The starting design is a nanobody set against a bacterial enzyme, dTDP-fucosamine acetyltransferase.

Target sequence: MSDIAFRAATPEDVAALHPLIERAYRGETAKAGWTHEADLLFDTRTSAEELSALIADPDRVILLAHRNGAPVGCVQVARIGDDRTYLGLLTVEPSLQASGLGRRLLAAAETEAVARFAARRMEMTVIHRRAELIAWYERRGYRPTGETRPFPVDPPRPELDFVVLEKGL

Starting nanobody: QVQLQESGGGLVEAGGSLRLSCLGSGLISLLRYVGWFRQAPGKEREFVASISSRDGSTNYADSVKGRFTISRDNAKNTVYLQMSSLKPEDTAVYYCAGIDFAGLFVWGQGTQVTVSS

Computed backbone of the complex, before any changes:
């Protein structure tokens, strides 16, 4: 029985959402030495101020999955063009990793991208060495575009290059 | 939508100075790093400089150290690249780029800098 529901985050959700993101970040860094692609070089955690600003941006939405009033996952959709969106911040409570919640969050993000932003394409970036994560997205219909994006640091860190994946919605 | 817009490019004589600006939509405070890249004709885009939003630390390519300074003005939602002692080799399109905490990587459209001898 699914007791997990999805909705857009509001500013009131920041206090509960922030610790969820921190737990997920910490769990992944302990297990594999990194978690979210954007955070690997920075070794930084999301601040409440950053979350509040994302929630307030009309070109973004954070969807949250909640159970009994507590967030157990989230995902961000950002409008990046007239018909294009970007997926980021896909986060699942560590104890729920094997539950299929990540797939449900991705599907909800795709539906929201169409409904909120009239999206026809969804893009994301993944560090190129994360073959299992890339395969996971490919099973959900994402394909490499052939584009790579370097991380903006000196000296260059090719091990942190992003590949771009995209799906028609 | 998240956007970066460069300005301040132009034609300048060798030895001169120019200041580039990178104005963000309402999200530049969310960019963990903002940086400048440049691309000369027939060459790959190369890193120039970056500044961290968290601690203000800066990084520079060796080719520009001592001549260029990156800075941030949070009140104006703007990152600057002050270029001094310009050389013909600095001629390029300069791009502002950034990456936010959620993984969104953004590029500006570029501004032309031309250094004449």
């Amino acid at each position: 029985m699914s007791d997990i529901a999805f909705r857009a985050a509001t500013p009131e959700d920041v206090a509960a959402l922030h610790p969820l993101i921190e737990r997920a970040y910490r769990g992944e860094t302990a297990k594999a030495g990194w978690t979210h692609e954007a955070d690997l070089l920075f070794d930084t955690r999301t601040s409440a101020e950053e979350l509040s600003a994302l929630i307030a941006d009309p070109d973004r939405v954070i969807l949250l999955a909640h159970r009994n009033g507590a967030p157990v996952g989230c995902v961000q959709v950002a409008r990046i063009g007239d018909d294009r969106t970007y997926l980021g911040l896909l986060t699942v409570e560590p104890s729920l990793q094997a539950s299929g919640l990540g797939r449900r969050l991705l599907a909800a993000a795709e539906t929201e991208a169409v409904a909120r932003f009239a999206a026809r394409r969804m893009e994301m970036t993944v560090i190129h060495r994360r073959a299992e994560l890339i395969a996971w997205y490919e099973r959900r219909g994402y394909r490499p575009t052939g584009e790579t994006r370097p991380f903006p640091v000196d000296p260059p860190r090719p091990e942190l290059d992003f590949v771009v994946l995209e799906k028609g919605l | 939508q998240v956007q970066l817009q460069e300005s301040g490019g132009g034609l300048v004589e060798a030895g001169g100075s120019l200041r580039l600006s990178c104005l963000g939509s309402g999200l530049i405070s969310l960019l963990r790093y903002v940086g400048w890249f440049r691309q000369a004709p027939g060459k790959e885009r190369e890193f120039v400089a970056s500044i961290s939003s968290r601690d203000g630390s800066t990084n520079y390519a060796d080719s520009v150290k001592g001549r260029f300074t990156i800075s941030r003005d949070n009140a104006k939602n703007t990152v600057y690249l002050q270029m001094s002692s310009l050389k013909p080799e600095d001629t390029a399109v300069y791009y502002c780029a950034g990456i936010d905490f959620a993984g969104l990587f953004v590029w500006g459209q570029g501004t032309q800098v031309t250094v004449s001898s």

Residues are numbered sequentially along each chain, without an antibody scheme. Every structure and binding outcome here is computed from predicted interfaces, not measured.

In CDR3, Phe101 lies against target Thr46, Glu50, Leu54 and Leu89, Asp100 pairs with target Arg60, and Gly103 and Leu104 meet target Tyr86. Arg32 of CDR1 and Arg54 of CDR2 hydrogen-bond to the target loop around Arg45, while framework Phe37 and Phe47 rest on target Pro152. Mutations are always in the binder, and each variant is built from and compared with the current lead, initially this design.

We begin with p.Arg32Trp + p.Arg54Tyr. Arg32 touches target Phe42 and forms a salt bridge with Glu50, Arg54 hydrogen-bonds to target Thr44, and both bond to the Arg45 backbone. This variant is likely a large setback, and no reliable pose emerges. Aromatic rings probably cannot replace flexible, positive hydrogen-bond donors beside this acidic surface, though either mutation could be responsible.

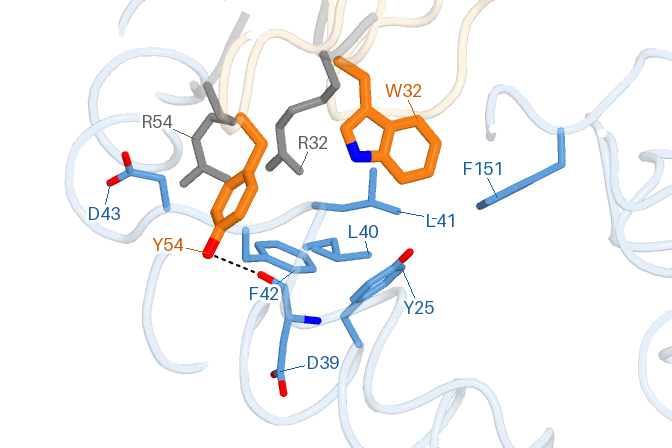
Binder p.Arg32Trp + p.Arg54Tyr near target Leu41, Phe42 and Asp43, with old side chains gray, new ones orange and target residues blue. In every panel, a dashed line is a polar contact in that particular model; the discussion ignores those that don't recur across predictions.

Next is p.Leu27Tyr + p.Tyr33Phe + p.Ile99Phe. Leu27 has no steady partner, Tyr33 grazes target Pro152, and Ile99 rests on target Pro152 and Phe162. The predicted effect on binding is neutral, so the lead stays. Tyr27 reaches target Ala53 and Ala56 through Pro58, Phe99 keeps the old partners, and Phe33 makes no lasting contact. Arg54 loses its bond to target Thr44, so gains and losses may cancel.

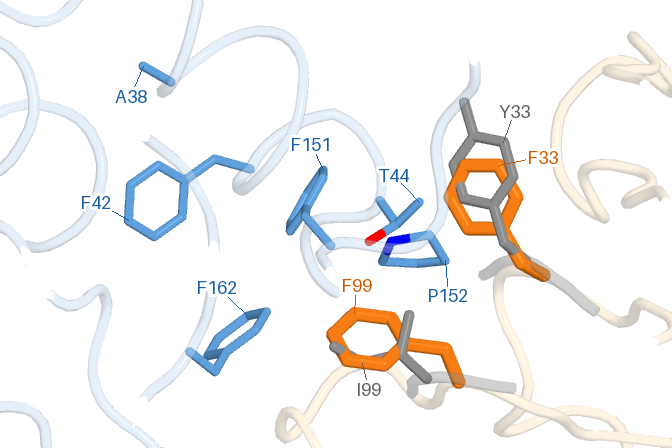
Binder p.Ile99Phe + p.Tyr33Phe near target Phe42, Pro152 and Phe162.

Consider p.Ser29Leu + p.Arg54Lys + p.Phe101Leu. Ser29 has no regular contact, Arg54 holds target Thr44 and Arg45, and Phe101 spans target Thr46, Glu50, Leu54 and Leu89. These mutations make predicted binding no different. Leu29 and Lys54 only brush the target, but Leu101 retains Glu50 and Leu54, and binder Ala102 picks up Leu89. Preserving charge at 54 and hydrophobicity at 101 may be enough.

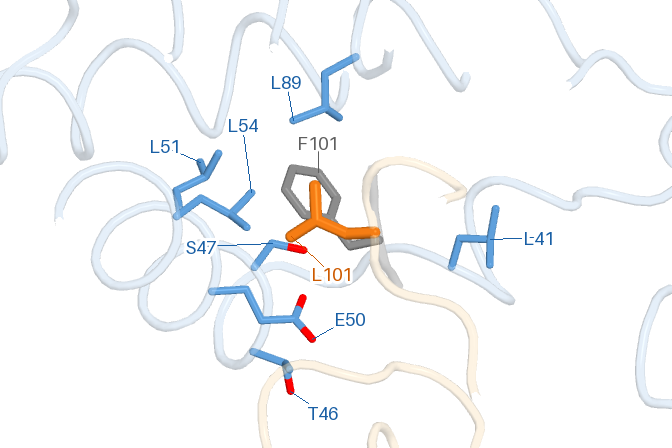
Binder p.Phe101Leu among target Thr46, Glu50, Leu54 and Leu89.

In p.Leu27Gly + p.Asn59Ser + p.Phe101Glu, the residues replaced are the unengaged Leu27, Asn59 at the edge of target Asp154, and Phe101 in its leucine-lined site. Predicted affinity declines steeply from the current lead, and the binder finds no convincing placement. Glu101 is the natural suspect, since it would bring negative charge among target leucines and beside Glu50.

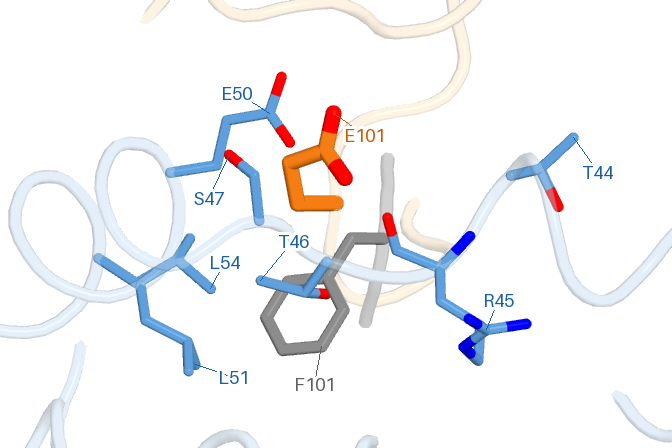
Binder p.Phe101Glu near target Glu50, Leu51 and Leu54.

Now take p.Leu30Ile + p.Ile99Leu + p.Leu104Phe. Leu30 contacts target Glu50 and Ala53, Ile99 contacts Pro152 and Phe162, and Leu104 contacts Ile80 and Tyr86. The computed verdict is unfavorable, with no dependable pose to inspect. All the replacements are hydrophobic, which suggests that shape matters at one or more of these positions.

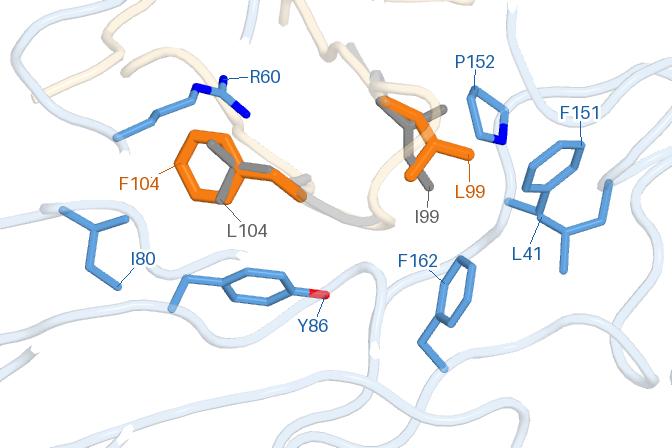
Binder p.Leu104Phe + p.Ile99Leu near target Ile80, Tyr86, Pro152 and Phe162.

The variant p.Tyr33Phe + p.Gly103Arg alters a light contact with target Pro152 and a glycine whose backbone bonds to target Tyr86. Predicted binding comes out stronger, and this becomes the current lead. Phe33 settles against target Leu40, Leu41 and Pro152. Arg103 keeps the backbone bond and lies against target Phe42 and Phe162, plausibly filling space that glycine leaves empty. Phe33 also appears in an earlier neutral variant, so it cannot simply take the credit.

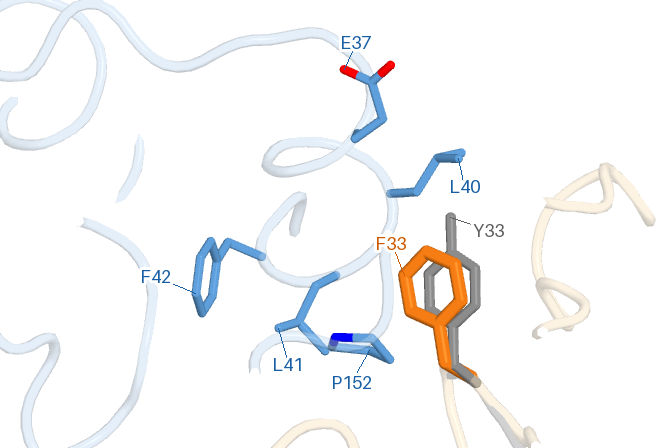
Binder p.Tyr33Phe near target Leu40, Leu41 and Pro152.

In this lead, Leu30 skims target Glu50 and Ala53, and Ala102 sits against target Leu89. The variant p.Leu30Thr + p.Ala102Trp is likely a major setback and yields no trustworthy pose. Tryptophan may be too large for the space at 102, although the loss of leucine at 30 could also contribute.

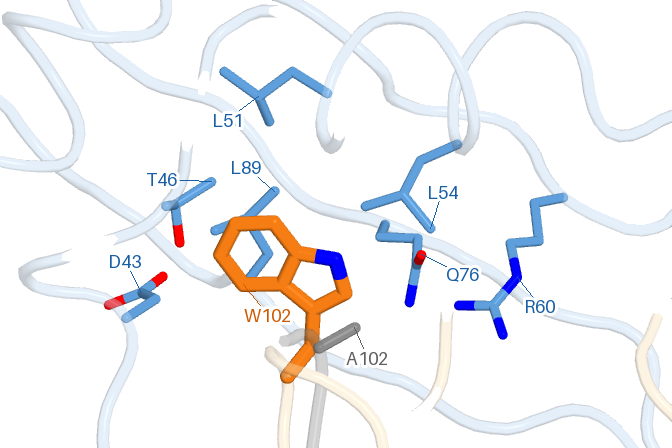
Binder p.Ala102Trp near target Leu54, Gln76 and Leu89.

Turn to p.Ser50Gly + p.Arg54Ser. Binder Ser50 bonds to the backbone of target Pro152. Arg54 now touches target Leu40, pairs with Asp43 and bonds to Thr46, though it lies near the like-charged Arg45. The predicted effect is strongly unfavorable. Neither replacement engages the target, and binder Phe33 and Arg103 lose Leu41 and Phe42, respectively. Removing these polar links probably loosens the neighboring packing too.

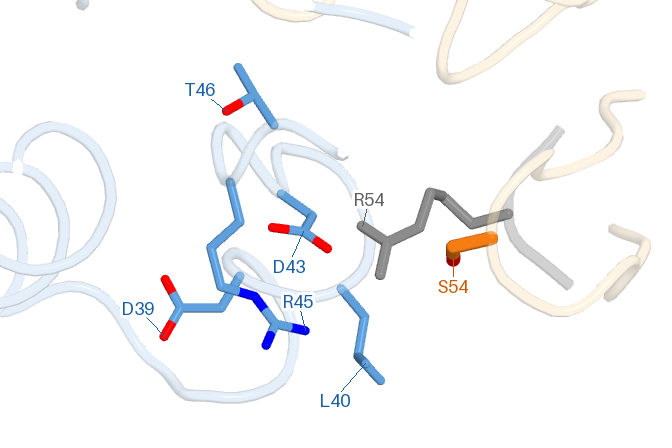
Binder p.Arg54Ser near target Asp43, Arg45 and Thr46.

With p.Ala102Thr + p.Phe105Ile, we change the alanine beside target Leu89 and a ring resting on target Arg149 and Phe162. The pair makes predicted binding stronger and is carried forward. Thr102 hydrogen-bonds to target Gln76 and, through its backbone, to Tyr86. Ile105 keeps only Arg149, while Phe101 gains contact with target Leu54. A small polar side chain seems to suit 102, though its contribution is not isolated.

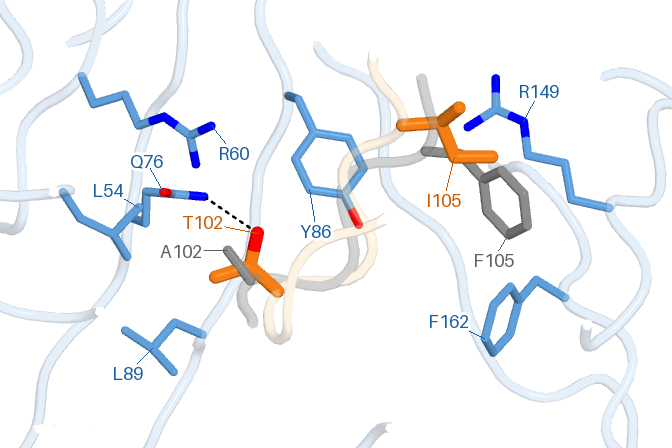
Binder p.Ala102Thr + p.Phe105Ile near target Gln76, Tyr86, Arg149 and Phe162.

Next comes p.Phe33Leu + p.Asp100Phe. Phe33 nestles against target Leu40, Leu41 and Pro152, and Asp100 forms a salt bridge with target Arg60. Predicted affinity falls far below the current lead, and the pose is uncertain. Phenylalanine cannot balance the arginine's charge, and leucine offers less surface than a ring, so both may cost something.

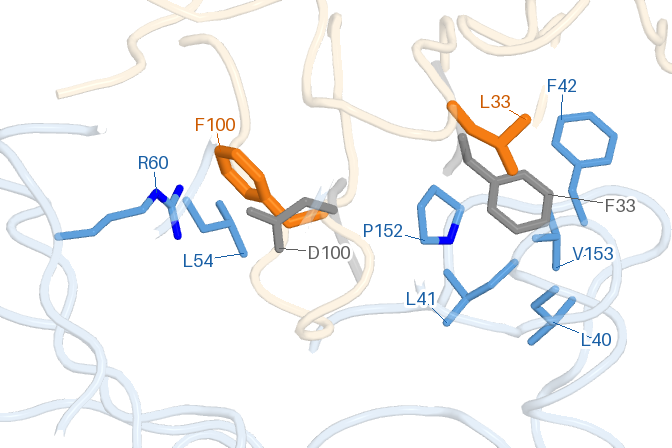
Binder p.Phe33Leu + p.Asp100Phe near target Leu41, Arg60 and Pro152.

In p.Ser29Leu + p.Ser52Arg, Ser29 starts without a steady partner and Ser52 just reaches target Leu40. The computed verdict is unfavorable. Neither new side chain finds a lasting contact. Arg54 gains a salt bridge to target Asp43, but Arg32 lets go of target Leu41 and Phe101 of Ser47, hinting that the added bulk disturbs its neighbors.

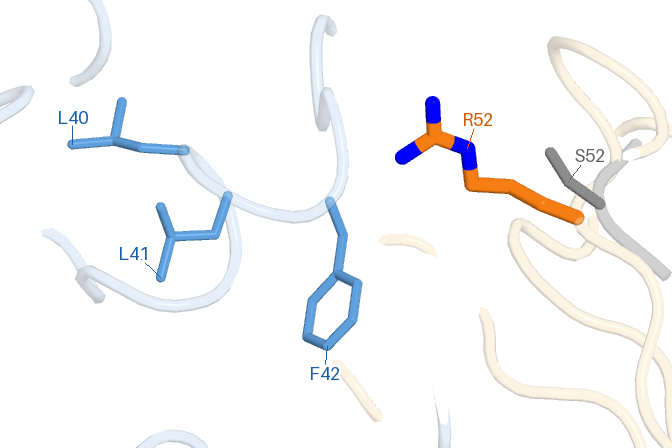
Binder p.Ser52Arg near target Leu40, Leu41 and Phe42.

The pair p.Ser29Leu + p.Leu30Ile changes that same serine and a leucine now lying on target Glu49 and Glu50. Binding is predicted to come out weaker than for the current lead. Both new residues touch target Glu50, and Ile30 reaches Leu54, but Arg32 again loses Leu41 and Phe101 loses Ser47. The repeated losses may trace to the shared Leu29, although it is tolerated in an earlier combination.

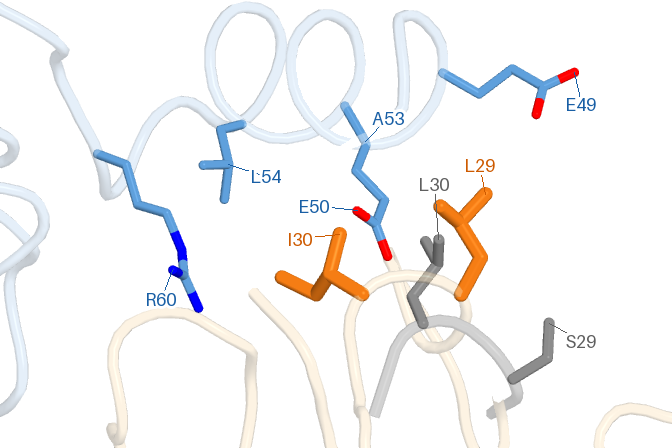
Binder p.Leu30Ile + p.Ser29Leu near target Glu49, Glu50 and Leu54.

Consider p.Ser52Trp + p.Leu104Ile, where Ser52 grazes target Leu40 and Leu104 sits on target Ile80 and Tyr86. This is likely a severe setback. Trp52 reaches target Phe151, but Ile104 retains only Tyr86, and binder Phe33 loses Leu40 and Leu41. The bulky ring may displace CDR1, and isoleucine, branched nearer the backbone, may fit less well than leucine.

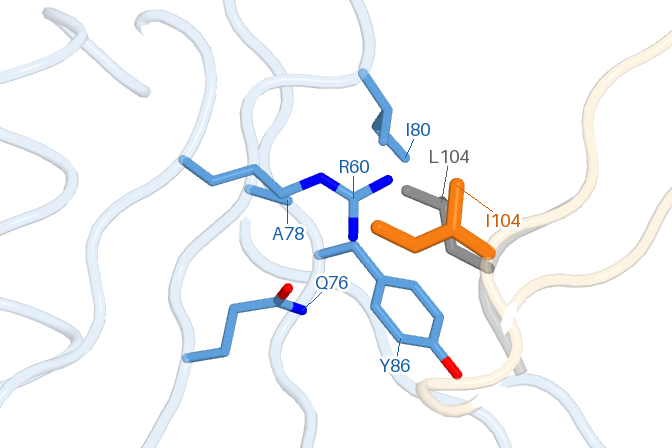
Binder p.Leu104Ile near target Ile80 and Tyr86.

Now take p.Asp55Glu + p.Arg103Tyr + p.Ile105Val. Asp55 touches target Leu40, and Ile105 touches Arg149. Arg103 lies on target Phe42 and Phe162 and bonds to Tyr86 and Thr125. The predicted effect is favorable, and all these mutations enter the current lead.

The pose shifts, bringing binder Gln1 and Val2 against target Arg79, with a backbone bond from Val2. Tyr103 keeps arginine's partners, Val105 meets target Pro152 and Phe162, and Glu55 has no steady contact. An aromatic ring between phenylalanines and a compact neighbor plausibly let the binder seat better.

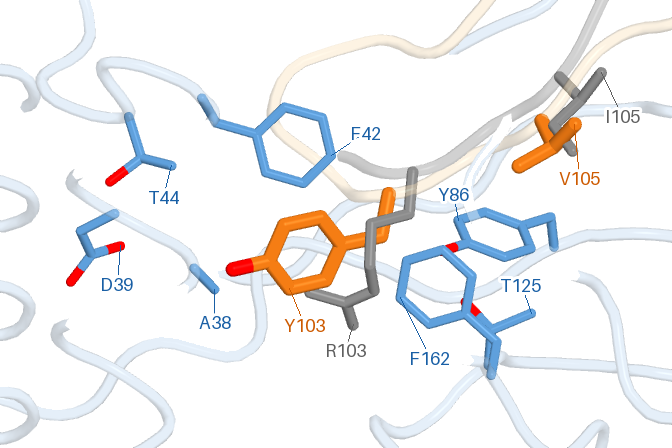
Binder p.Arg103Tyr + p.Ile105Val near target Phe42, Tyr86, Thr125 and Phe162.

The variant p.Ser52Arg + p.Tyr103Arg replaces a serine now without steady contact and the tyrosine that meets target Phe42, Phe162, Tyr86 and Thr125. It makes predicted binding weaker. Arg52 only brushes target Leu40. Arg103 gains a salt bridge to target Glu37 and touches Leu41, but gives up Phe42 and Thr125, apparently a poor exchange.

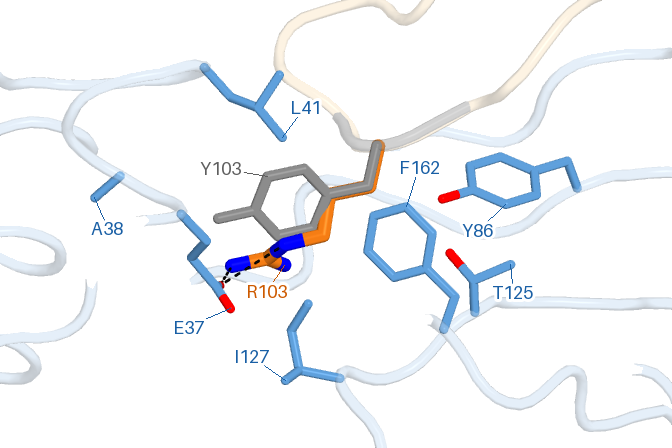
Binder p.Tyr103Arg near target Glu37, Leu41, Thr125 and Phe162.

In p.Tyr103Arg + p.Val105Tyr, the same tyrosine changes along with the valine on target Pro152 and Phe162. Predicted affinity declines from the current lead. Arg103 keeps both target phenylalanines but loses Thr125, while Tyr105 touches Arg149 and Phe162 and bonds to the Pro150 backbone. The binder's N-terminus releases target Arg79, suggesting that this pair undoes the shifted seating.

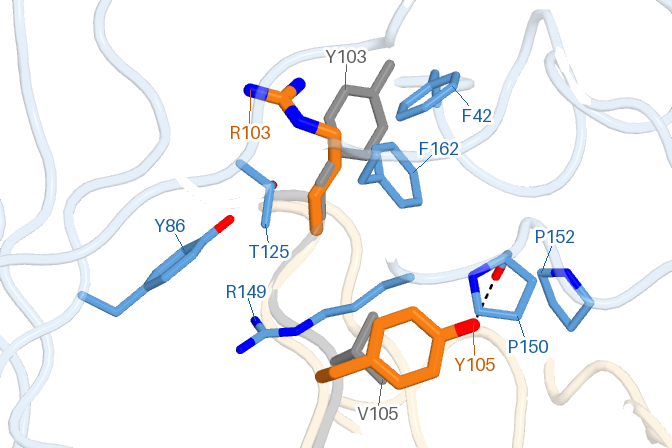
Binder p.Tyr103Arg + p.Val105Tyr near target Phe42, Thr125, Pro150 and Phe162.

Look at p.Ser52Arg + p.Arg54Lys. Ser52 is unengaged, whereas Arg54 touches target Asp43, bonds to the Arg45 backbone and pairs with Glu50. The computed verdict is neutral, and the lead is retained. Lys54 makes no steady contact, but Arg52 rests on target Leu41 and bonds to its backbone, perhaps compensating.

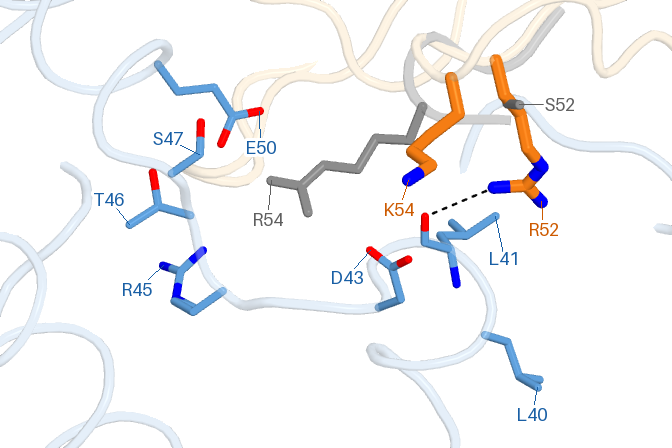
Binder p.Arg54Lys + p.Ser52Arg near target Leu41, Asp43, Arg45 and Glu50.

With p.Ser29Leu + p.Asp100Glu, we change an unengaged serine and the aspartate paired with target Arg60. Predicted binding comes out much weaker than for the current lead. Glu100 keeps the salt bridge and Leu29 touches target Glu50, while binder Val2 loses Arg60. These contacts do not explain so large a drop.

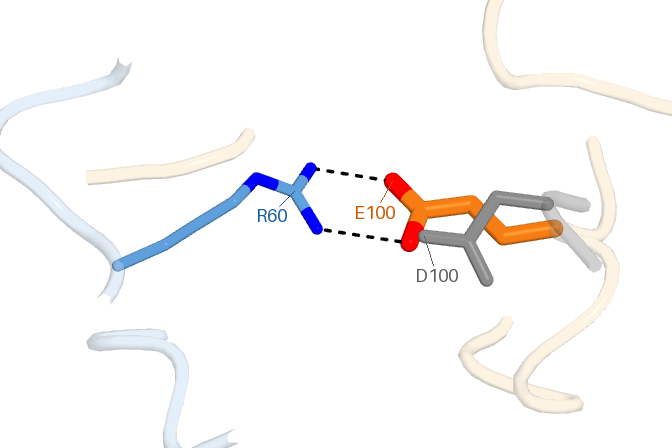
Binder p.Asp100Glu beside target Arg60.

The best design overall carries p.Tyr33Phe + p.Asp55Glu + p.Ala102Thr + p.Gly103Tyr + p.Phe105Val relative to the start. It is predicted to bind far better than the starting design, with moderate confidence in the modelled interface.

Final nanobody: QVQLQESGGGLVEAGGSLRLSCLGSGLISLLRFVGWFRQAPGKEREFVASISSREGSTNYADSVKGRFTISRDNAKNTVYLQMSSLKPEDTAVYYCAGIDFTYLVVWGQGTQVTVSS

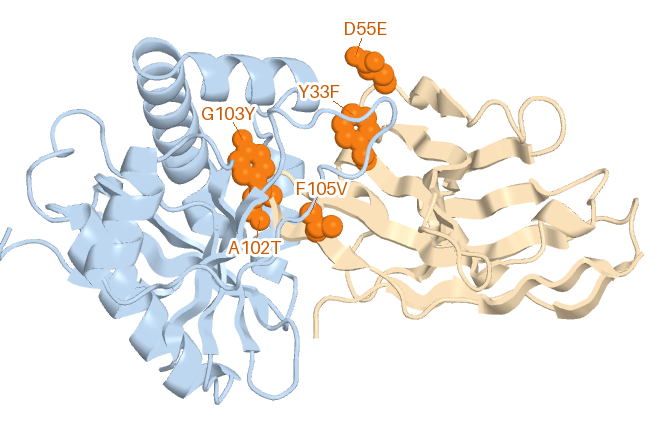
The whole final complex, with the target pale blue, the binder pale orange and side chains that differ from the start as orange spheres.

What does this target want? Since the mutations come in groups, single-position preferences are inferences, but the predictions favor an interface carried by CDR3. They favor a hydrophobic residue at 101 against target Leu51, Leu54 and Leu89, aspartate at 100 facing Arg60, and a small residue such as threonine at 102. Tyrosine suits 103, against target Phe42 and Phe162, and leucine suits 104, against Ile80 and Tyr86, with the backbone of 102 through 104 bonding to Tyr86. Ile99 and a compact Val105 cover target Pro152 and Phe162.

Outside CDR3, the predictions favor Leu30, Phe33 against target Phe42 and Val153, and positive side chains at 32 and 54 facing target Asp43, the Arg45 backbone and Glu50. They argue against removing those charges, putting an acid at 101, placing tryptophan at 52 or 102, or enlarging Ser29. Even conservative swaps at 30, 100 and 104 appear only in variants predicted to bind more weakly.